The target is a bacterial DUF3892 domain-containing protein.

Target sequence: MAIRITCINKDNGFHENPNLAITHLGWIGEDGNTGKSTRLEIYNWIKNKKGEAYVADIYGNRAKVITAETYNGTQYLKTEADHSTKNNLLSLPECN

Starting antibody Fv, with its heavy (H:) and light (L:) chains each numbered sequentially: VH: EVTLKESGPALVKPTQTLTLTCTFSGFSIGTNGVDAGWIRQPPGKALEWLANIYFFGLKGYNPSLKNRLTISKDTSKNQVVLTMTNMDPVDTATYYCARIIDYAIAVWGQGTMVTVSS VL: DIQMTQSPSSLSASVGDRVTITCLASEDIKNRLAWYQQKPGKAPKLLIYAASTLQSGVPSRFSGSGSGTDYTLTISSLQPEDFATYYCQQYWSQTDTFGGGTKVEIK

The two are predicted to dock like this:
Amino acid sequence: MAIRITCINKDNGFHENPNLAITHLGWIGEDGNTGKSTRLEIYNWIKNKKGEAYVADIYGNRAKVITAETYNGTQYLKTEADHSTKNNLLSLPECN
Amino acid sequence: EVTLKESGPALVKPTQTLTLTCTFSGFSIGTNGVDAGWIRQPPGKALEWLANIYFFGLKGYNPSLKNRLTISKDTSKNQVVLTMTNMDPVDTATYYCARIIDYAIAVWGQGTMVTVSS
Amino acid sequence: DIQMTQSPSSLSASVGDRVTITCLASEDIKNRLAWYQQKPGKAPKLLIYAASTLQSGVPSRFSGSGSGTDYTLTISSLQPEDFATYYCQQYWSQTDTFGGGTKVEIK
């Protein structure tokens, strides 16, 4: 069961790693169920329950959302790097 | 102490929709958040997982039951609800609700037997 | 889906015996394995989670071991109240799956 991330909310803080600005992620499931969850909630679901999340463009190209940690242990989310896309989470619109 | 109690019909006719409720006691699911699930067991057979709902709103369903299942929370009644459409005699089982902690089933309800027959 | 193969399907044992039950997962489940005890007509009860962590209130004669795909429940000295059916469950994937159960009967 996978979710598509559709929007994000950001704090107004300065972050050397811009993914750390993300506080919440809006999502839609395969069944059409929608929700908005904190960064840590999505992180723990991916990390500890084999959760699957992705972003998609208008052409249907997908980038997998993966867990990551800073060297200080701060847990965050990013898209898996490939040769065609970069930081797709940060390109998403603000959630209402 | 947290306890769970299933309720719903004991007898359902084929093609009907089953609705089961799981009432939490000793724990407010509206205030505390809850991860919960449903499991069934046909008479004399193994346990079969049906669905989970997480406190942040994500849901998981047994893929073999496809689109027959819906899990939800009713925080005003302190309940977790399972709906299963198009019931068939092979769905005759004891249905258990569960409280999940760290993705393992920590507390089981006592179970409710549901018989599907004409 | 991750298949769980539990063996044996049944066994007969005497009070005081050491009993070993195994579960084999079709892929690495990262120690996300639970063991449940079910007595006739009753709901299952959690014994062990995270492969080896004993649930509060469970007697120390129960233990769990294993990693990767191979997991074991051991009852070091079987007691009269231990005659039951035991199930393993993986909770690593989004689709939880149970083993087929092991019925432990009095000899």

All structures and outcomes described here are computed predictions, and none has been measured experimentally.

The first variant changes H:Tyr103 to Asp in CDR-H3 and is predicted to bind far worse than the starting design, which serves as the reference. The tyrosine rests against target Asn48 and Lys49, where a helix gives way to a loop. With aspartate, the antibody has no reliable placement on the target. A negative charge near a lysine might seem useful, but it apparently cannot replace the ring's reach and surface.

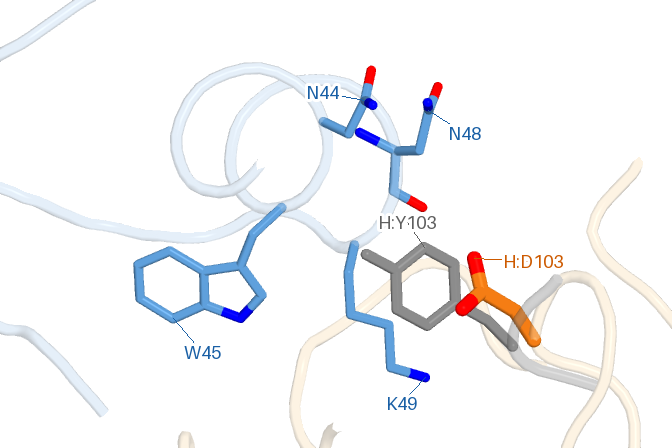
H:Tyr103 to Asp, overlaid on the reference pose, with the old side chain gray, the new one orange and target Asn44, Trp45, Asn48 and Lys49 blue. The close-ups each come from a single predicted structure, whose polar contacts are dashed; only those that persist from model to model count as bonds in the text.

Mutating H:Tyr54 to Asp in CDR-H2 makes predicted binding worse. The tyrosine only grazes target Trp45 and Lys49, yet the modelled complex becomes uncertain without it. Such light contacts do not explain the loss well.

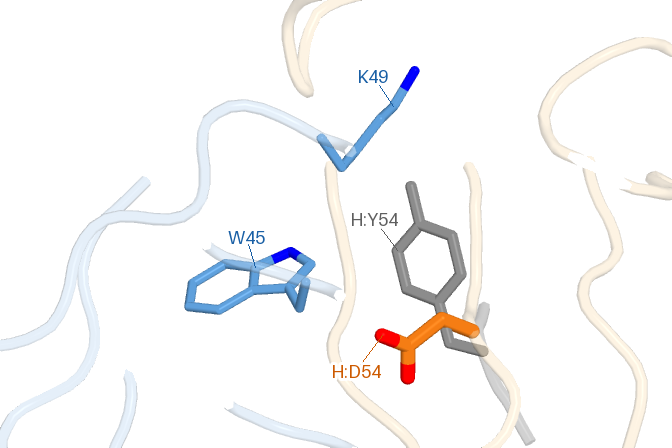
H:Tyr54 to Asp, overlaid on the reference pose beside target Trp45 and Lys49.

With L:Tyr91 changed to Asn in CDR-L3, the antibody is predicted to bind worse. The tyrosine hydrogen-bonds to target Lys49 through its backbone, which asparagine could also do, but the variant has no dependable pose. The ring may help hold that backbone in position.

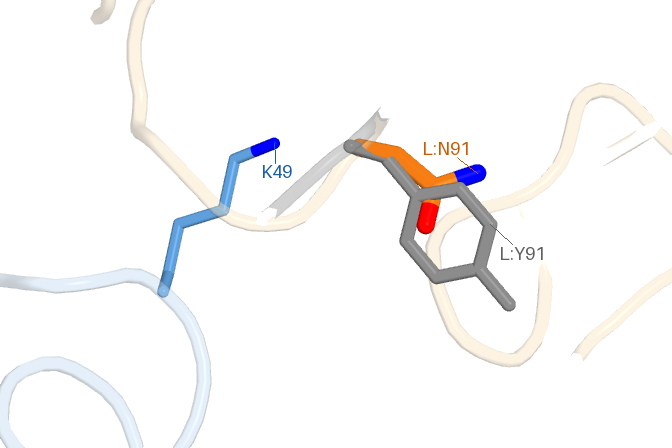
L:Tyr91 to Asn, superimposed on the reference pose with target Lys49.

Changing H:Tyr54 to Ala gives a variant predicted to bind worse. Alanine removes the ring that brushes target Trp45 and Lys49, and the binding geometry is left unresolved. Since a neutral replacement also does harm, the aspartate result probably reflects more than charge. The ring may support the surrounding loops.

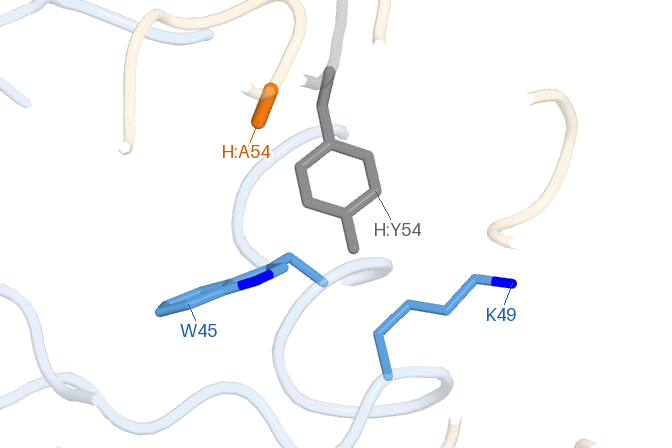
H:Tyr54 to Ala, with target Trp45 and Lys49.

In CDR-L1, L:Arg32 to His is predicted to worsen binding. Arginine forms a hydrogen bond with target Asn48, while the histidine variant yields no trustworthy complex. Histidine is shorter and mostly neutral, so it may lack the reach or charge that suits this end of the target helix.

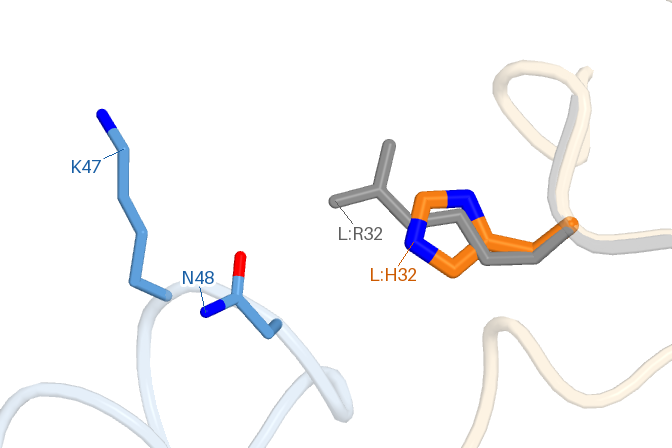
L:Arg32 to His, overlaid on the reference pose near target Lys47 and Asn48.

The variant with L:Gln94 changed to Tyr in CDR-L3 is predicted to bind far worse. Glutamine hydrogen-bonds to the backbone of target Met1 and Lys50 and also lies against Met1. No clear pose emerges with tyrosine. A slim, flexible amide suits exposed backbone groups, and a rigid ring probably cannot meet them in the same way.

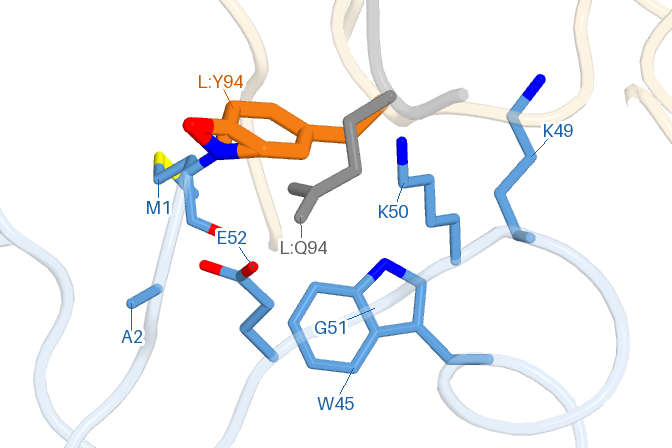
L:Gln94 to Tyr, with target Met1, Ala2, Trp45 and Lys49 through Glu52.

Lengthening L:Asp96 to Glu, also in CDR-L3, leads to worse predicted binding. Aspartate forms a salt bridge with target Lys49. Glutamate keeps the charge, yet its complex cannot be placed with confidence, which suggests that the site has little tolerance for an extra methylene.

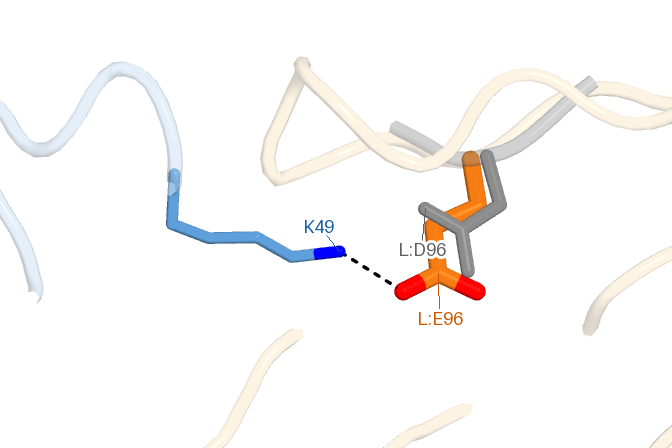
L:Asp96 to Glu, beside target Lys49.

With H:Phe56 mutated to Trp in CDR-H2, the antibody is predicted to bind better. Phenylalanine lies against Glu41 and Trp45 on the target helix. Tryptophan keeps both contacts and extends to the strand residues Trp27 and Ser37, so the larger ring plausibly covers this partly aromatic surface more fully. Elsewhere, L:Gln94 gains contact with target Trp45. This variant becomes the reference.

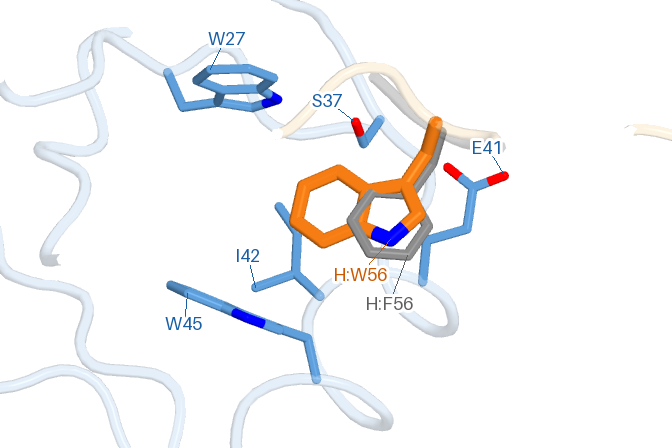
H:Phe56 to Trp, with target Trp27, Ser37, Glu41, Ile42 and Trp45.

The variant carrying L:Arg32 to Lys is predicted to bind about as well as the new reference. The hydrogen bond to target Asn48 gives way to packing against the same residue, and H:Trp56 picks up a contact with target Ile42. A long, positive side chain seems sufficient even without that bond. The mutation is not carried forward.

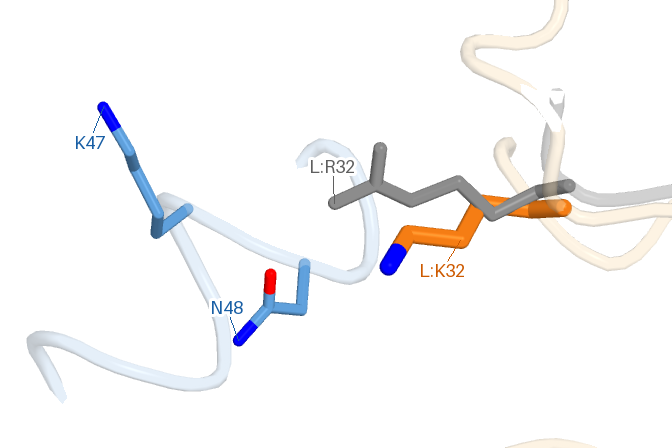
L:Arg32 to Lys, next to target Lys47 and Asn48.

Changing L:Gln94 to Ile makes predicted binding far worse. In the current reference, glutamine hydrogen-bonds to the backbone of target Met1 and nestles against Met1, Trp45 and Gly51. The isoleucine variant has no settled pose. Its branched, nonpolar side chain cannot supply the hydrogen bond and may also fit the space poorly.

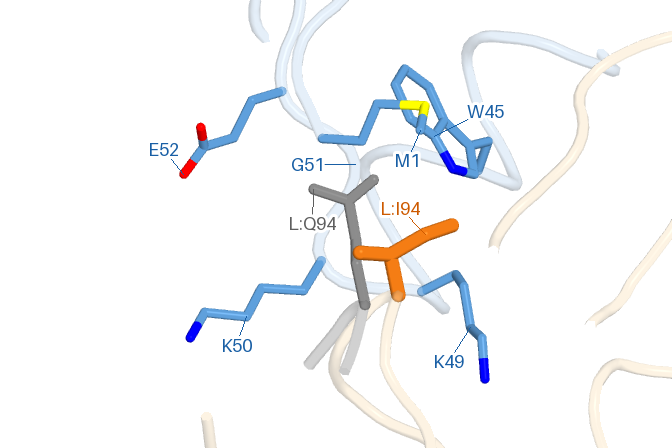
L:Gln94 to Ile, with target Met1, Trp45 and Lys49 through Glu52.

L:Gln94 to Tyr, now combined with H:Trp56, gives a variant predicted to bind far worse than the reference. The amide that engages target Met1 is gone, and the placement is again uncertain. The broader packing in CDR-H2 evidently does not compensate.

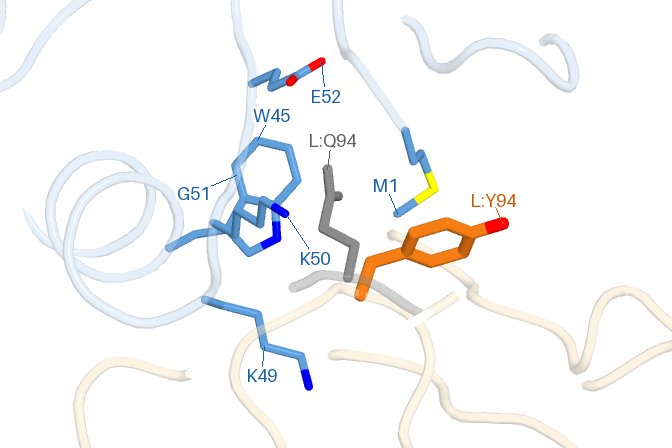
L:Gln94 to Tyr in the H:Trp56 background, with target Met1, Trp45 and Lys49 through Glu52.

When H:Leu58 is mutated to Glu in CDR-H2, the antibody is predicted to bind far worse. Leucine sits against target Trp27 and Trp45, whereas glutamate leaves no reliable complex. Burying a carboxylate against these rings would probably cost both hydration and hydrophobic packing.

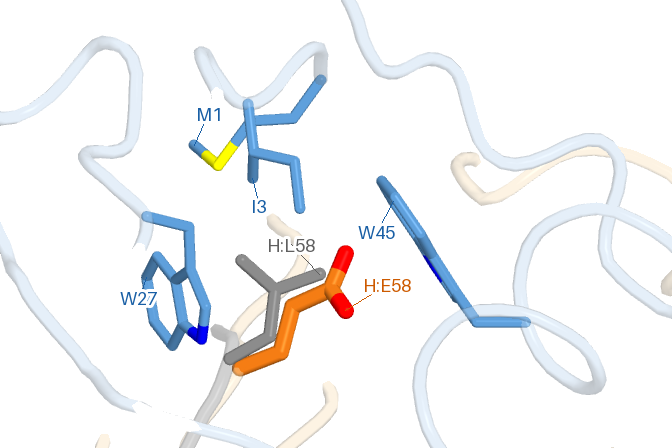
H:Leu58 to Glu, superimposed on the reference pose with target Met1, Ile3, Trp27 and Trp45.

Two residues along, H:Gly60 to Glu gives a variant predicted to bind better. Glycine has no consistent contact with the target, but glutamate reaches target Trp45 and forms a hydrogen bond, presumably with the indole NH. Neighbouring H:Lys59 also comes to rest against target Asn33. The contrast with H:Leu58 suggests that a carboxylate helps when it meets the tryptophan's polar edge and leaves the nonpolar packing intact. This variant, carrying H:Trp56 and H:Glu60, becomes the reference.

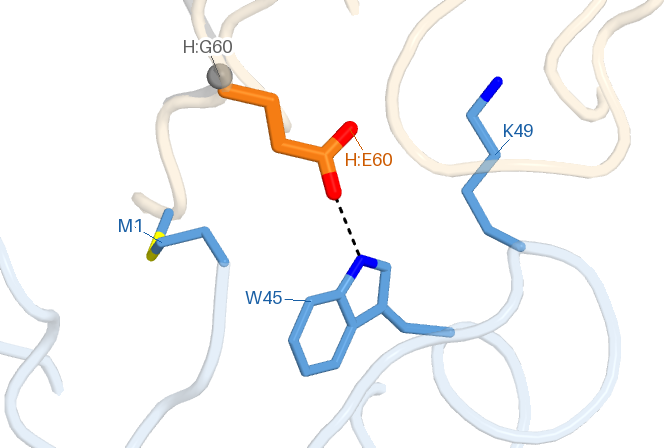
H:Gly60 to Glu, with target Met1, Trp45 and Lys49.

Mutating H:Gly57 to Ser in CDR-H2 leaves predicted binding essentially unchanged. Both residues hydrogen-bond to target Asn33 through their backbone, and the added hydroxyl finds no evident partner on the target. The reference keeps glycine.

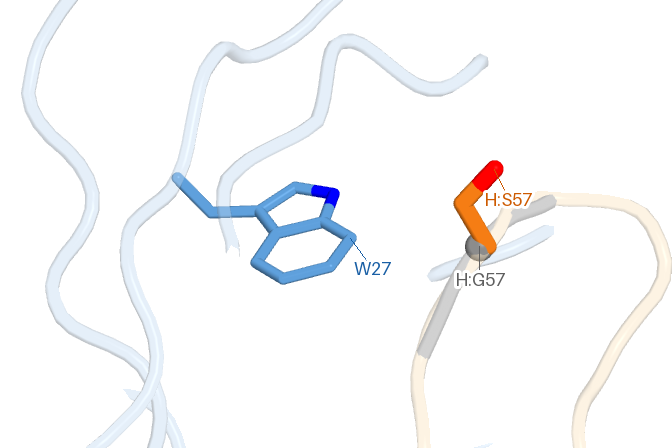
H:Gly57 to Ser, near target Trp27.

With L:Asp96 changed to Lys, the antibody is predicted to bind far worse. The mutation removes the salt-bridge partner of target Lys49, and no convincing pose remains. Repulsion between the two lysines is a likely cause. Together with the glutamate variant, this points to a need for both negative charge and short length.

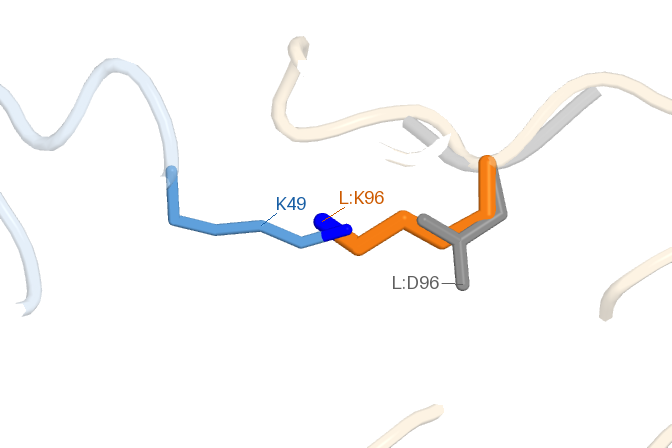
L:Asp96 to Lys, overlaid on the reference pose beside target Lys49.

The variant with H:Tyr54 mutated to Asn is predicted to bind far worse. The tyrosine still makes only glancing contact with target Trp45 and Lys49, and the asparagine complex is poorly defined. The contacts do not account for so large a loss. Aspartate, alanine and asparagine all lack the large ring, which fits a structural role for it.

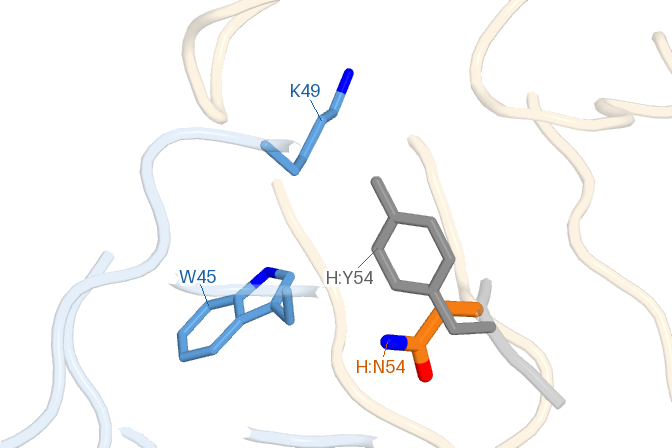
H:Tyr54 to Asn, with target Trp45 and Lys49.

Shortening L:Arg32 to Ser results in far worse predicted binding. Arginine reaches target Asn48 with a hydrogen bond, while the serine variant lacks a dependable placement. Lysine is tolerated here and histidine and serine are not, so length, positive charge or both appear to matter.

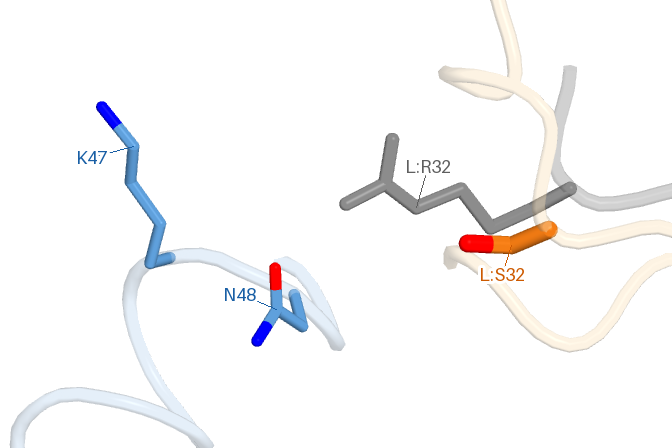
L:Arg32 to Ser, next to target Lys47 and Asn48.

Changing H:Phe55 to Tyr in CDR-H2 gives a variant predicted to bind better. The ring stays against target Glu41 and the residue now hydrogen-bonds to it as well, most likely from the new hydroxyl to the carboxylate. Contacts around target Trp45 also shift, with H:Tyr54 settling against it and L:Gln94 losing touch. This variant becomes the reference.

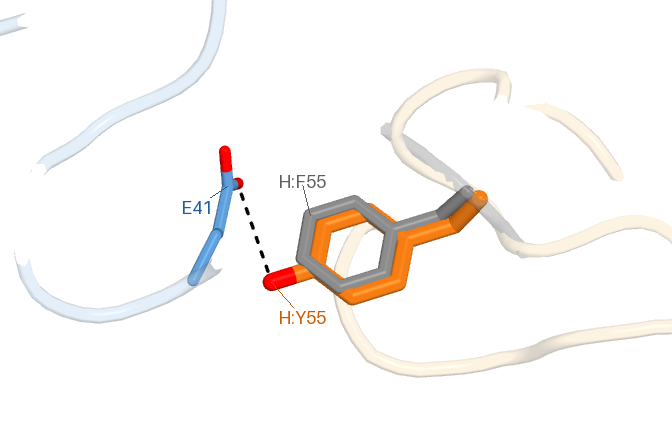
H:Phe55 to Tyr, beside target Glu41.

The best design overall combines H:Phe55 to Tyr, H:Phe56 to Trp and H:Gly60 to Glu, all in CDR-H2. It is predicted to bind far better than the starting design, and its interface is modelled with confidence.

Best design: VH: EVTLKESGPALVKPTQTLTLTCTFSGFSIGTNGVDAGWIRQPPGKALEWLANIYYWGLKEYNPSLKNRLTISKDTSKNQVVLTMTNMDPVDTATYYCARIIDYAIAVWGQGTMVTVSS VL: DIQMTQSPSSLSASVGDRVTITCLASEDIKNRLAWYQQKPGKAPKLLIYAASTLQSGVPSRFSGSGSGTDYTLTISSLQPEDFATYYCQQYWSQTDTFGGGTKVEIK

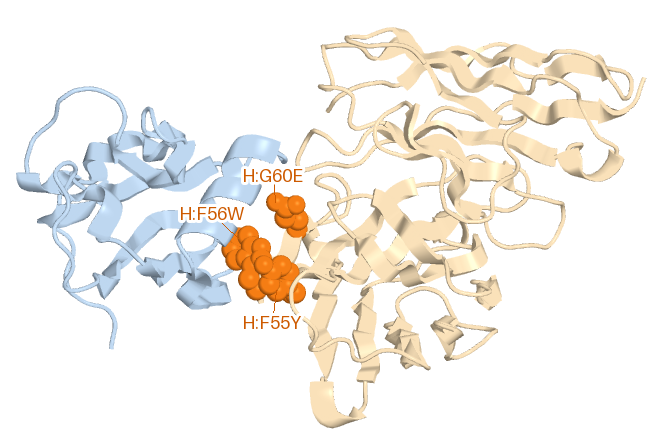
The whole final complex, with the target pale blue, the antibody pale orange and the mutated side chains H:Tyr55, H:Trp56 and H:Glu60 as orange spheres.

The predictions favor a binder that covers target Trp27, Glu41 and Trp45 with aromatic and nonpolar side chains. H:Trp56 spans these residues, H:Leu58 lies against both tryptophans and Met1, and H:Tyr54 adds a ring against Trp45. Polar groups help where they supplement this packing, as in the hydrogen bonds from H:Tyr55 to target Glu41 and from H:Glu60 to target Trp45. The backbone of H:Gly57, where serine is also tolerated, joins H:Lys59 in contacting target Asn33.

Around target Asn48, Lys49 and Lys50, the predictions favor closely matched length and charge. Lys49 pairs with the short acid L:Asp96 and with backbone groups of CDR-L3, while Asn48 is best met by arginine or lysine at L:32. H:Tyr103 lays a ring against both and hydrogen-bonds to target Asn44, and the amide of L:Gln94 engages the target backbone at Met1 and Lys50. L:Glu27 and L:Trp92 also contact Lys50, although no variant tests them.

The predictions disfavor small replacements for H:Tyr54, H:Tyr103 or L:Tyr91, an acid in place of H:Leu58, and shorter, neutral residues in place of L:Arg32. They also weigh against an aromatic or branched nonpolar substitute for L:Gln94, and against lengthening L:Asp96 or reversing its charge.